The starting design is an antibody Fv directed at the copper chaperone PCu(A)C from Methylobacterium, whose sequence here may represent a single domain. It sits across several target strands and adjoining loops, with the heavy chain supplying salt bridges and the light chain mostly nonpolar packing.

Target: MRTVTLALLATTLTFAAAPAALATELQATRPISIDLASFRGSAYYTETKDGYRVVATLATVNSGAEQPQVIRMVTTLNADQTVHLSVPGALGTDGRETTIAFSRRGNRVDVAAAE

Starting design: VH: QVQLVQSGAEVKKPGSSVKVSCKASGGTFTDYFFSWVRQAPGQGLEWMGGIDPYDGVTNYAQKFQGRVTITADESTSTAYMELSSLRSEDTAVYYCARERLVGPPPELGFGVWGQGTLVTVSS VL: AIRMTQSPSSVSASVGDRVTITCRASQGIIIFLAWYQQKPGRAPKLLISTTSNLQSGVPSRFSGGGSGRGFTLTISSLQLEDFATYYCQQYLILSSTFGQGTKVEIK

Computed backbone of the complex, before any changes:
Amino acid sequence: MRTVTLALLATTLTFAAAPAALATELQATRPISIDLASFRGSAYYTETKDGYRVVATLATVNSGAEQPQVIRMVTTLNADQTVHLSVPGALGTDGRETTIAFSRRGNRVDVAAAE
Amino acid sequence: QVQLVQSGAEVKKPGSSVKVSCKASGGTFTDYFFSWVRQAPGQGLEWMGGIDPYDGVTNYAQKFQGRVTITADESTSTAYMELSSLRSEDTAVYYCARERLVGPPPELGFGVWGQGTLVTVSS
Amino acid sequence: AIRMTQSPSSVSASVGDRVTITCRASQGIIIFLAWYQQKPGRAPKLLISTTSNLQSGVPSRFSGGGSGRGFTLTISSLQLEDFATYYCQQYLILSSTFGQGTKVEIK
Repeated sequence: MRTVTLALLATTLTFAAAPAALATELQATRPISIDLASFRGSAYYTETKDGYRVVATLATVNSGAEQPQVIRMVTTLNADQTVHLSVPGALGTDGRETTIAFSRRGNRVDVAAAE
Repeated sequence: QVQLVQSGAEVKKPGSSVKVSCKASGGTFTDYFFSWVRQAPGQGLEWMGGIDPYDGVTNYAQKFQGRVTITADESTSTAYMELSSLRSEDTAVYYCARERLVGPPPELGFGVWGQGTLVTVSS
Repeated sequence: AIRMTQSPSSVSASVGDRVTITCRASQGIIIFLAWYQQKPGRAPKLLISTTSNLQSGVPSRFSGGGSGRGFTLTISSLQLEDFATYYCQQYLILSSTFGQGTKVEIK
């Protein structure tokens, strides 16, 4: 019926390959090291009655700053939820703010950075 | 106003267990991670493990895995450390300490310590 | 587990001396390094968190530096009350290791 719907295949087919090389999987109850883009630190998650609770301590390495900024984040992820965090002054190679994202898919939590 | 108050000194025989309490005041109990650190006479500080009281998640130093159990009771704002199969080498002062996880900019490191609890293991 | 190695194990110094204590981590810990002072019979006292962040009430003669695997504590002008044992601590989220300690003694 809809040639517009079939034509969307090019639009919905813009599969933006996330920079999967800049991702790592968190572990339940055991902290792992994070070394992604300008973010350095550690994080873990736990399963709670309210969802997957992520606890992360991150330092940002800014190209122009003398000292890293430190962030402690505690957030709870529902199924298939992603939480994005950007830090003012944490710049990527192109001068844009770097972001870090914590994503839950099923029983798996990944952390990824994009510039 | 912020305090961690520990239970009193104990004398134990080898093979027994000891349970030390750490009652917290000041702040919301579940906003903090509570750790246990021991110090044998004339020796350095040794981290044993800790607990996040919000969900009861524990993390133990490998040396103590299987012998230490850390718990927390939100209703009494009290953390506990139990060490089993005691040996003379477990004679030490046992400290609790806390670090903020949740809330305003984090105060990293162990900013608040209990007074310590001497546990003596002898026959 | 991340090992923390302090040097020296002890130092004899006079009032007014500059004292530097070094702490090395077996793997990178970024800036998650704290320094503690402990006097006999007392609980440790946090002096510096996050490598260089001086805690409230700690005299400005104390300073910290470093990153990654190598860190220093400096006392710029040693005072009588500074004779104590000093410990470094790594604390990458909810797991910790202390250095073996450095005893600062009066000469």

All structures are predictions, and the binding outcomes are computed from them rather than measured. Residues are numbered sequentially along each chain, not by an antibody convention.

Heavy-chain D52 and D55 (CDR-H2) pair with target R53, while heavy-chain E99 (CDR-H3) pairs with target R72. CDR-L1 lies against target R40, T57, A59, P68 and V70, and CDR-L3 against P31, S42 and Y44.

## Mutant 1

Heavy-chain Y54→E and P105→G accompany light-chain I93→L. Y54 packs against target R53, P105 has no stable contact, and I93 touches target P31 and S42. Together, the mutations are predicted to strengthen binding, and this mutant becomes the running best.

The pose shifts. E54 makes no lasting contact, but L93 additionally reaches target Y44 and V55. Heavy-chain G105 and G103 form backbone-to-backbone hydrogen bonds with target V70 and R72, respectively. Unlike proline, glycine is flexible and has a backbone NH, which may help CDR-H3 pair with this strand.

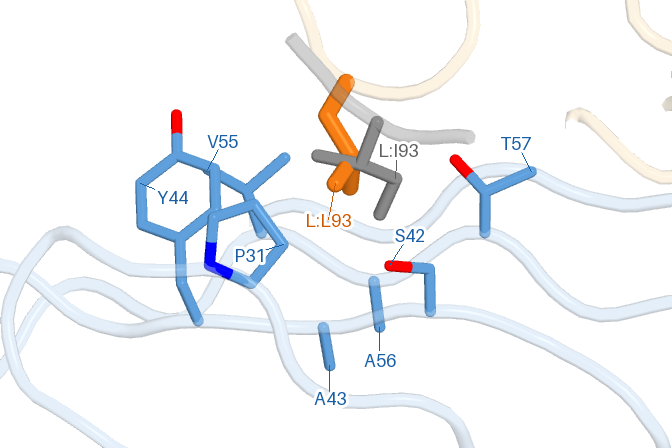
Light-chain I93→L near target P31, S42, Y44 and V55, with the old side chain gray, the new one orange and target residues blue. The close-ups each come from a single predicted structure, whose polar contacts are dashed; the text goes by what most predictions agree on, which may be fewer bonds.

## Mutant 2

Heavy-chain V57→D is combined with light-chain I30→R and L94→W. In the running best, V57 contacts target R53, I30 contacts G41, and L94 contacts V55 and R72. Predicted affinity decreases sharply.

No reliable pose emerges, so contacts cannot explain the result. Two added charges and a bulky indole are all possible causes.

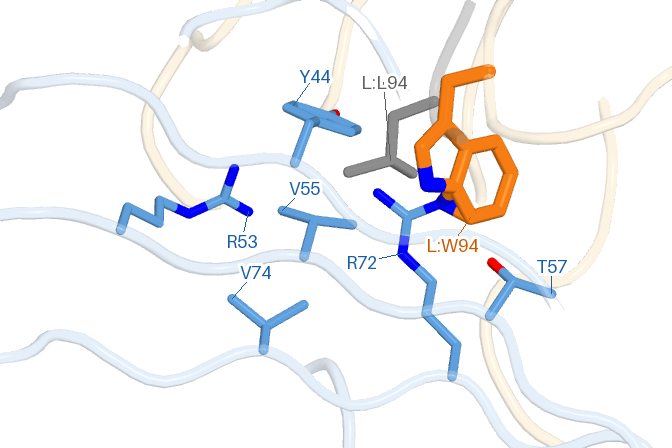
Light-chain L94→W with target Y44, V55 and R72.

## Mutant 3

The mutations are heavy-chain G105→N and light-chain Y91→Q. Both original residues hydrogen-bond through their backbones, G105 to target V70 and Y91 to target R72. The mutant ranks lower than the running best.

Q91 preserves its bond, whereas N105 has no persistent contact. Heavy-chain R100 also loses its backbone bond to target R72, and V102 leaves target M73 and V74. A side chain at 105 may disturb the loop's fit along the strand.

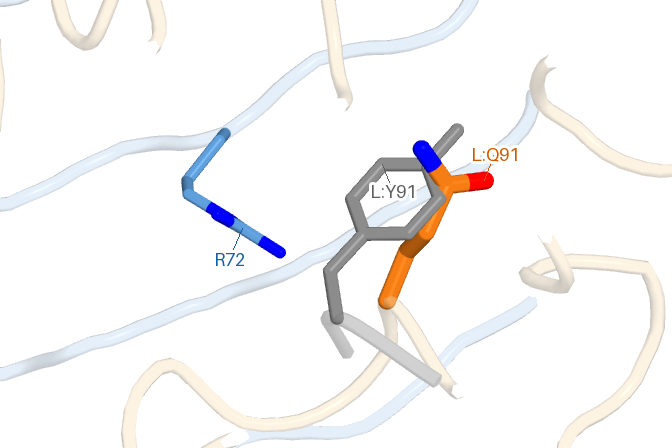
Light-chain Y91→Q beside target R72.

## Mutant 4

Heavy-chain G103→V and L108→Y alter two CDR-H3 residues that meet target R72, G103 by backbone pairing and L108 by packing. Computed binding goes down steeply.

Y108 packs against target V70 and R72 and hydrogen-bonds to the R72 backbone, but V103 only grazes R72. The lost pairing at 103 may outweigh the tyrosine's new contacts, since branched valine cannot adopt many conformations open to glycine.

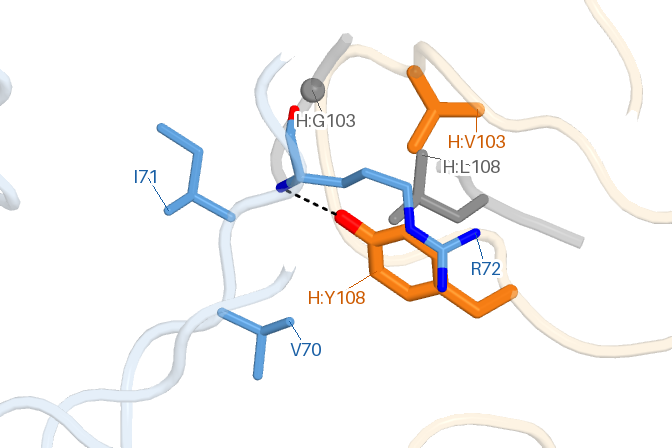
Heavy-chain L108→Y and G103→V alongside target V70, I71 and R72.

## Mutant 5

Heavy-chain R100→L is paired with light-chain I31→L. The R100 backbone bonds to target R72, and I31 rests on target P68 and V70. Predicted affinity increases, making this the running best.

Both replacements keep the same contacts, which leaves the gain unexplained. Removing a positive charge near target R72 could help, as could a better leucine fit at 31.

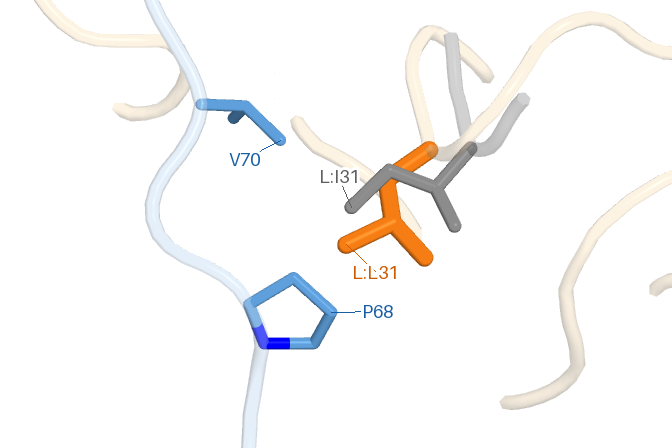
Light-chain I31→L against target P68 and V70.

## Mutant 6

Heavy-chain G105→M replaces the glycine paired with target V70. Light-chain L92→S replaces a residue that packs on target T57 and bonds to it through its backbone. This pair is predicted to weaken binding greatly.

In a shifted pose, M105 merely brushes target T3 and S92 brushes S42. Two anchors disappear together, and either loss could account for the decline.

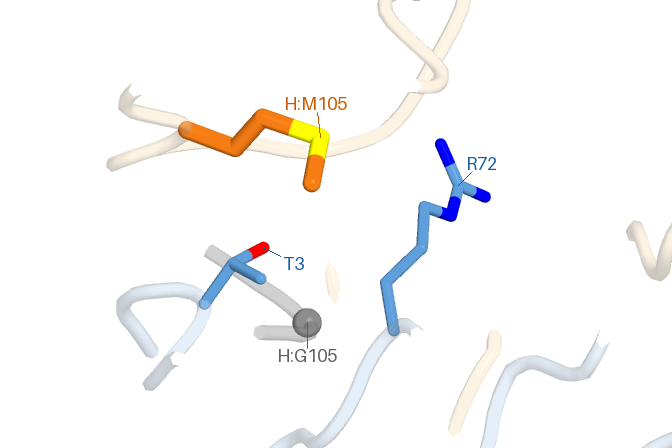
Heavy-chain G105→M with target T3 and R72.

## Mutant 7

Heavy-chain P104→D joins light-chain I30→V and L31→I. P104 lightly touches target V70 and I71, I30 contacts G41, and L31 contacts P68 and V70. The combination ranks far lower.

The binder moves, placing D104 against target V4 and V30 against R40. I31 adds target A59, while light-chain L92 loses its packing on T57. Replacing a rigid proline between two bonded glycines might unsettle CDR-H3, although the contacts identify no clear cause.

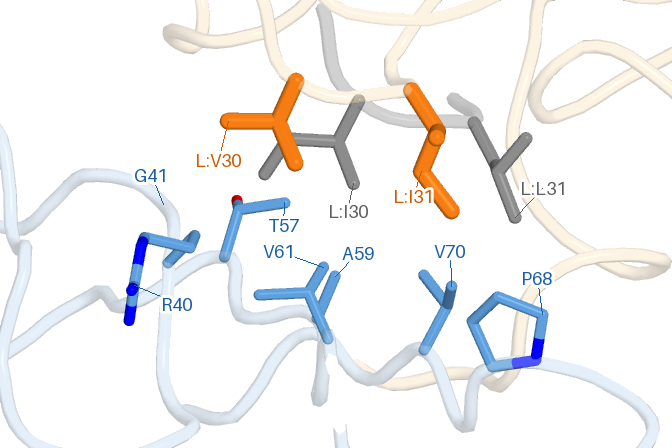
Light-chain I30→V and L31→I near target R40, G41, A59, P68 and V70.

## Mutant 8

The mutations are heavy-chain V57→I, at a contact with target R53, and light-chain L93→F, at a leucine spanning target P31, S42, Y44, V55 and A56. A large decrease in predicted affinity follows.

I57 packs on target T46 instead, and F93 retains only P31 and S42. Light-chain L94 also loses target V55. The rigid ring may fit this patch less well than leucine.

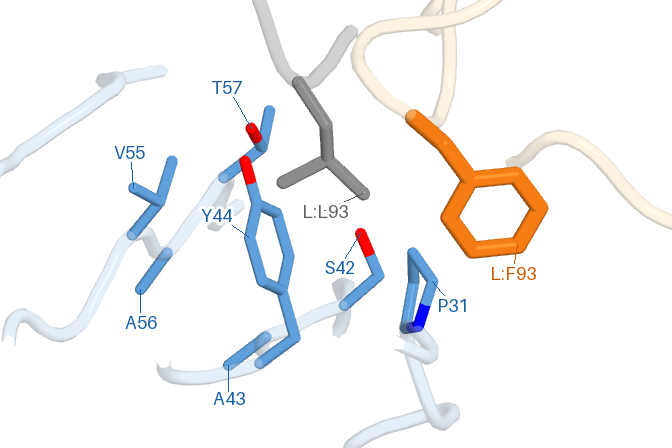
Light-chain L93→F with target P31, S42, Y44, V55 and A56.

## Mutant 9

Light-chain S52→T, L93→I and L94→F are made together. S52 (CDR-L2) skims target Q67, L93 covers the patch from P31 to A56, and L94 contacts V55 and R72. Computed binding goes down.

T52 has no stable partner, I93 keeps target P31, S42 and Y44, and F94 packs only on Y44. Neither CDR-L3 replacement reaches target V55, so reduced coverage there is a plausible cause.

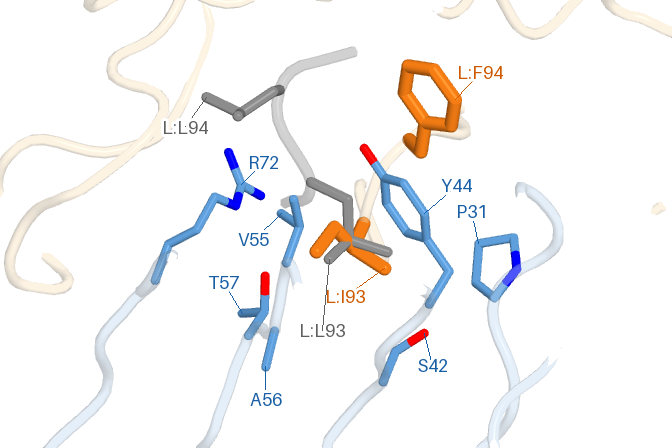
Light-chain L93→I and L94→F near target P31, S42, Y44, V55 and R72.

## Mutant 10

Heavy-chain V102→I, G103→E and L108→G all fall in CDR-H3. V102 packs on target M73 and V74, G103 pairs with the R72 backbone, and L108 packs on R72. The mutant ranks much lower.

Its placement is too uncertain to assign contacts. Losing both the glycine at 103 and the leucine side chain at 108 could undermine the grip on target R72.

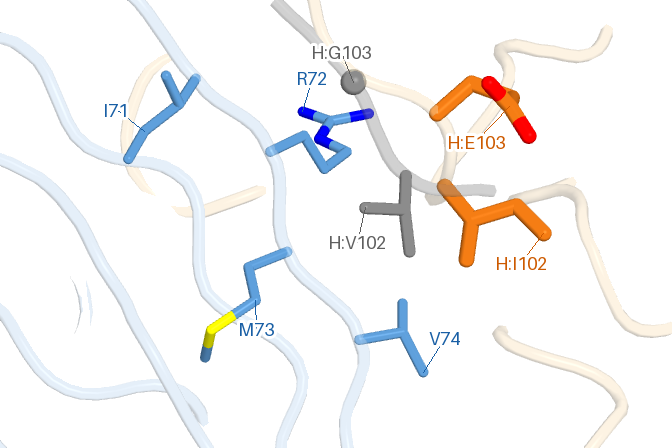
Heavy-chain V102→I and G103→E beside target R72, M73 and V74.

## Mutant 11

Heavy-chain V57→I and G103→I accompany light-chain L93→W. V57 meets target R53, G103 bonds to R72, and L93 covers the patch around Y44 and V55. Binding is predicted to weaken severely.

No dependable pose is available. The result is consistent with poor tolerance of side chains at 103 or rings at 93, though it isolates neither.

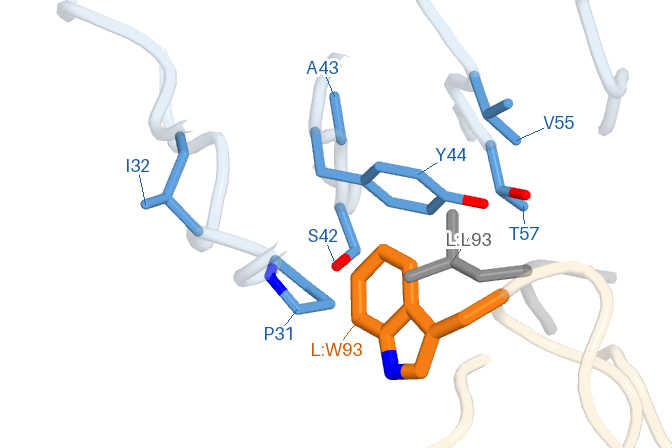
Light-chain L93→W with target P31, S42, Y44 and V55.

## Mutant 12

Heavy-chain L101→V is combined with light-chain I30→V and L94→F. L101 packs on target V74, I30 on G41, and L94 on V55 and R72. Computed binding goes up, and all three mutations enter the running best.

The pose shifts, leaving V101 with only glancing contacts and V30 against target R40. F94 now spans target P31, S42, Y44, V55, A56 and R72. Heavy-chain F33 gains packing on target R72, and D55 hydrogen-bonds to T46. The ring's broad coverage probably contributes, but it depends on context: in mutant 9, beside I93, the same residue reaches only Y44.

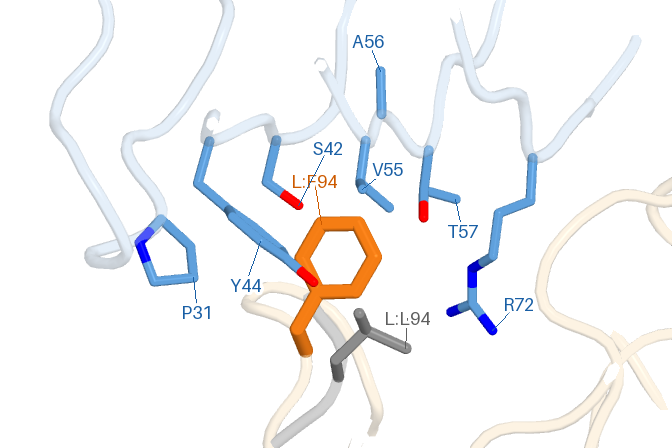
Light-chain L94→F among target P31, S42, Y44, V55, A56 and R72.

## Mutant 13

Heavy-chain V102→T and P104→D accompany light-chain F94→L. V102 contacts target M73 and V74, P104 grazes V70 and I71, and F94 covers the broad patch around Y44. Predicted affinity decreases.

T102 and D104 keep their predecessors' contacts, whereas L94 retains only target P31 and Y44. The smaller footprint is a likely cost, as is placing threonine's hydroxyl against nonpolar side chains.

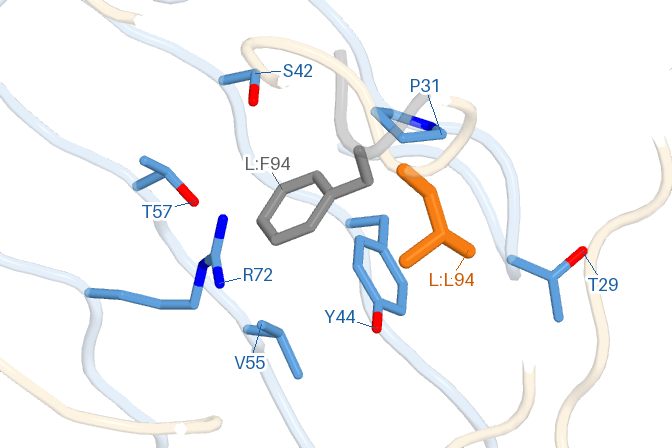
Light-chain F94→L near target P31, S42, Y44, V55 and R72.

## Mutant 14

Heavy-chain V102→T, facing target M73 and V74, and light-chain F94→L, on the patch around Y44, are made with heavy-chain P104 intact. This mutant ranks lower than the running best.

T102 again keeps its partners, and L94 touches only target P31 and Y44. The decline therefore does not require D104, but the two remaining mutations cannot be separated.

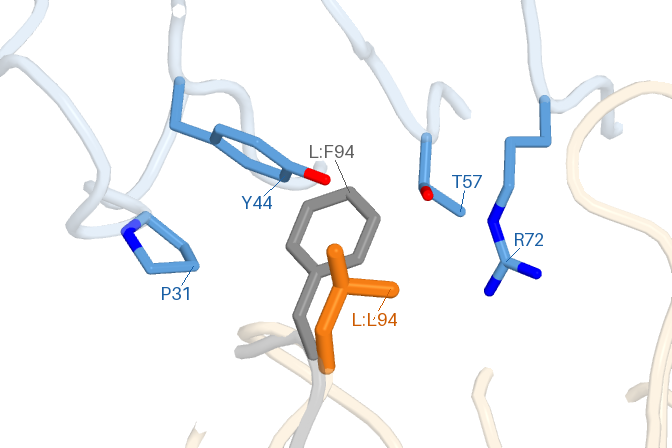
Light-chain F94→L with target P31, Y44, T57 and R72.

## Final design and target preferences

Mutant 12 is the best overall, ranking far above the start with a confidently predicted interface. It carries heavy-chain Y54→E, R100→L, L101→V and P105→G, and light-chain I30→V, I31→L, I93→L and L94→F.

Final design: VH: QVQLVQSGAEVKKPGSSVKVSCKASGGTFTDYFFSWVRQAPGQGLEWMGGIDPEDGVTNYAQKFQGRVTITADESTSTAYMELSSLRSEDTAVYYCARELVVGPGPELGFGVWGQGTLVTVSS VL: AIRMTQSPSSVSASVGDRVTITCRASQGIVLFLAWYQQKPGRAPKLLISTTSNLQSGVPSRFSGGGSGRGFTLTISSLQLEDFATYYCQQYLLFSSTFGQGTKVEIK

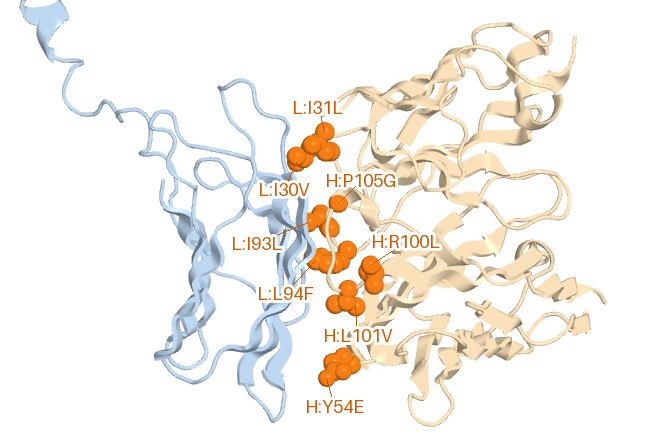
The final complex, with the target pale blue, the binder pale orange and side chains that differ from the start as orange spheres.

The predictions favor acidic partners for the target's two central arginines: heavy-chain D52 and D55 for R53, and E99 for R72, which also packs against heavy-chain F33 and L108. They favor glycines at heavy-chain 103 and 105 for backbone pairing with target R72 and V70, and nonpolar valine at 102 against M73 and V74.

On the light chain, the preferred arrangement places L31 and F32 over target V70, with L93 beside an aromatic F94 that covers the patch around target P31, Y44 and V55. Since every mutant combines mutations, these individual preferences remain inferences. The predictions argue against replacing either paired glycine, putting aromatic bulk at light-chain 93, or shrinking the side chains at light-chain 92 and 94.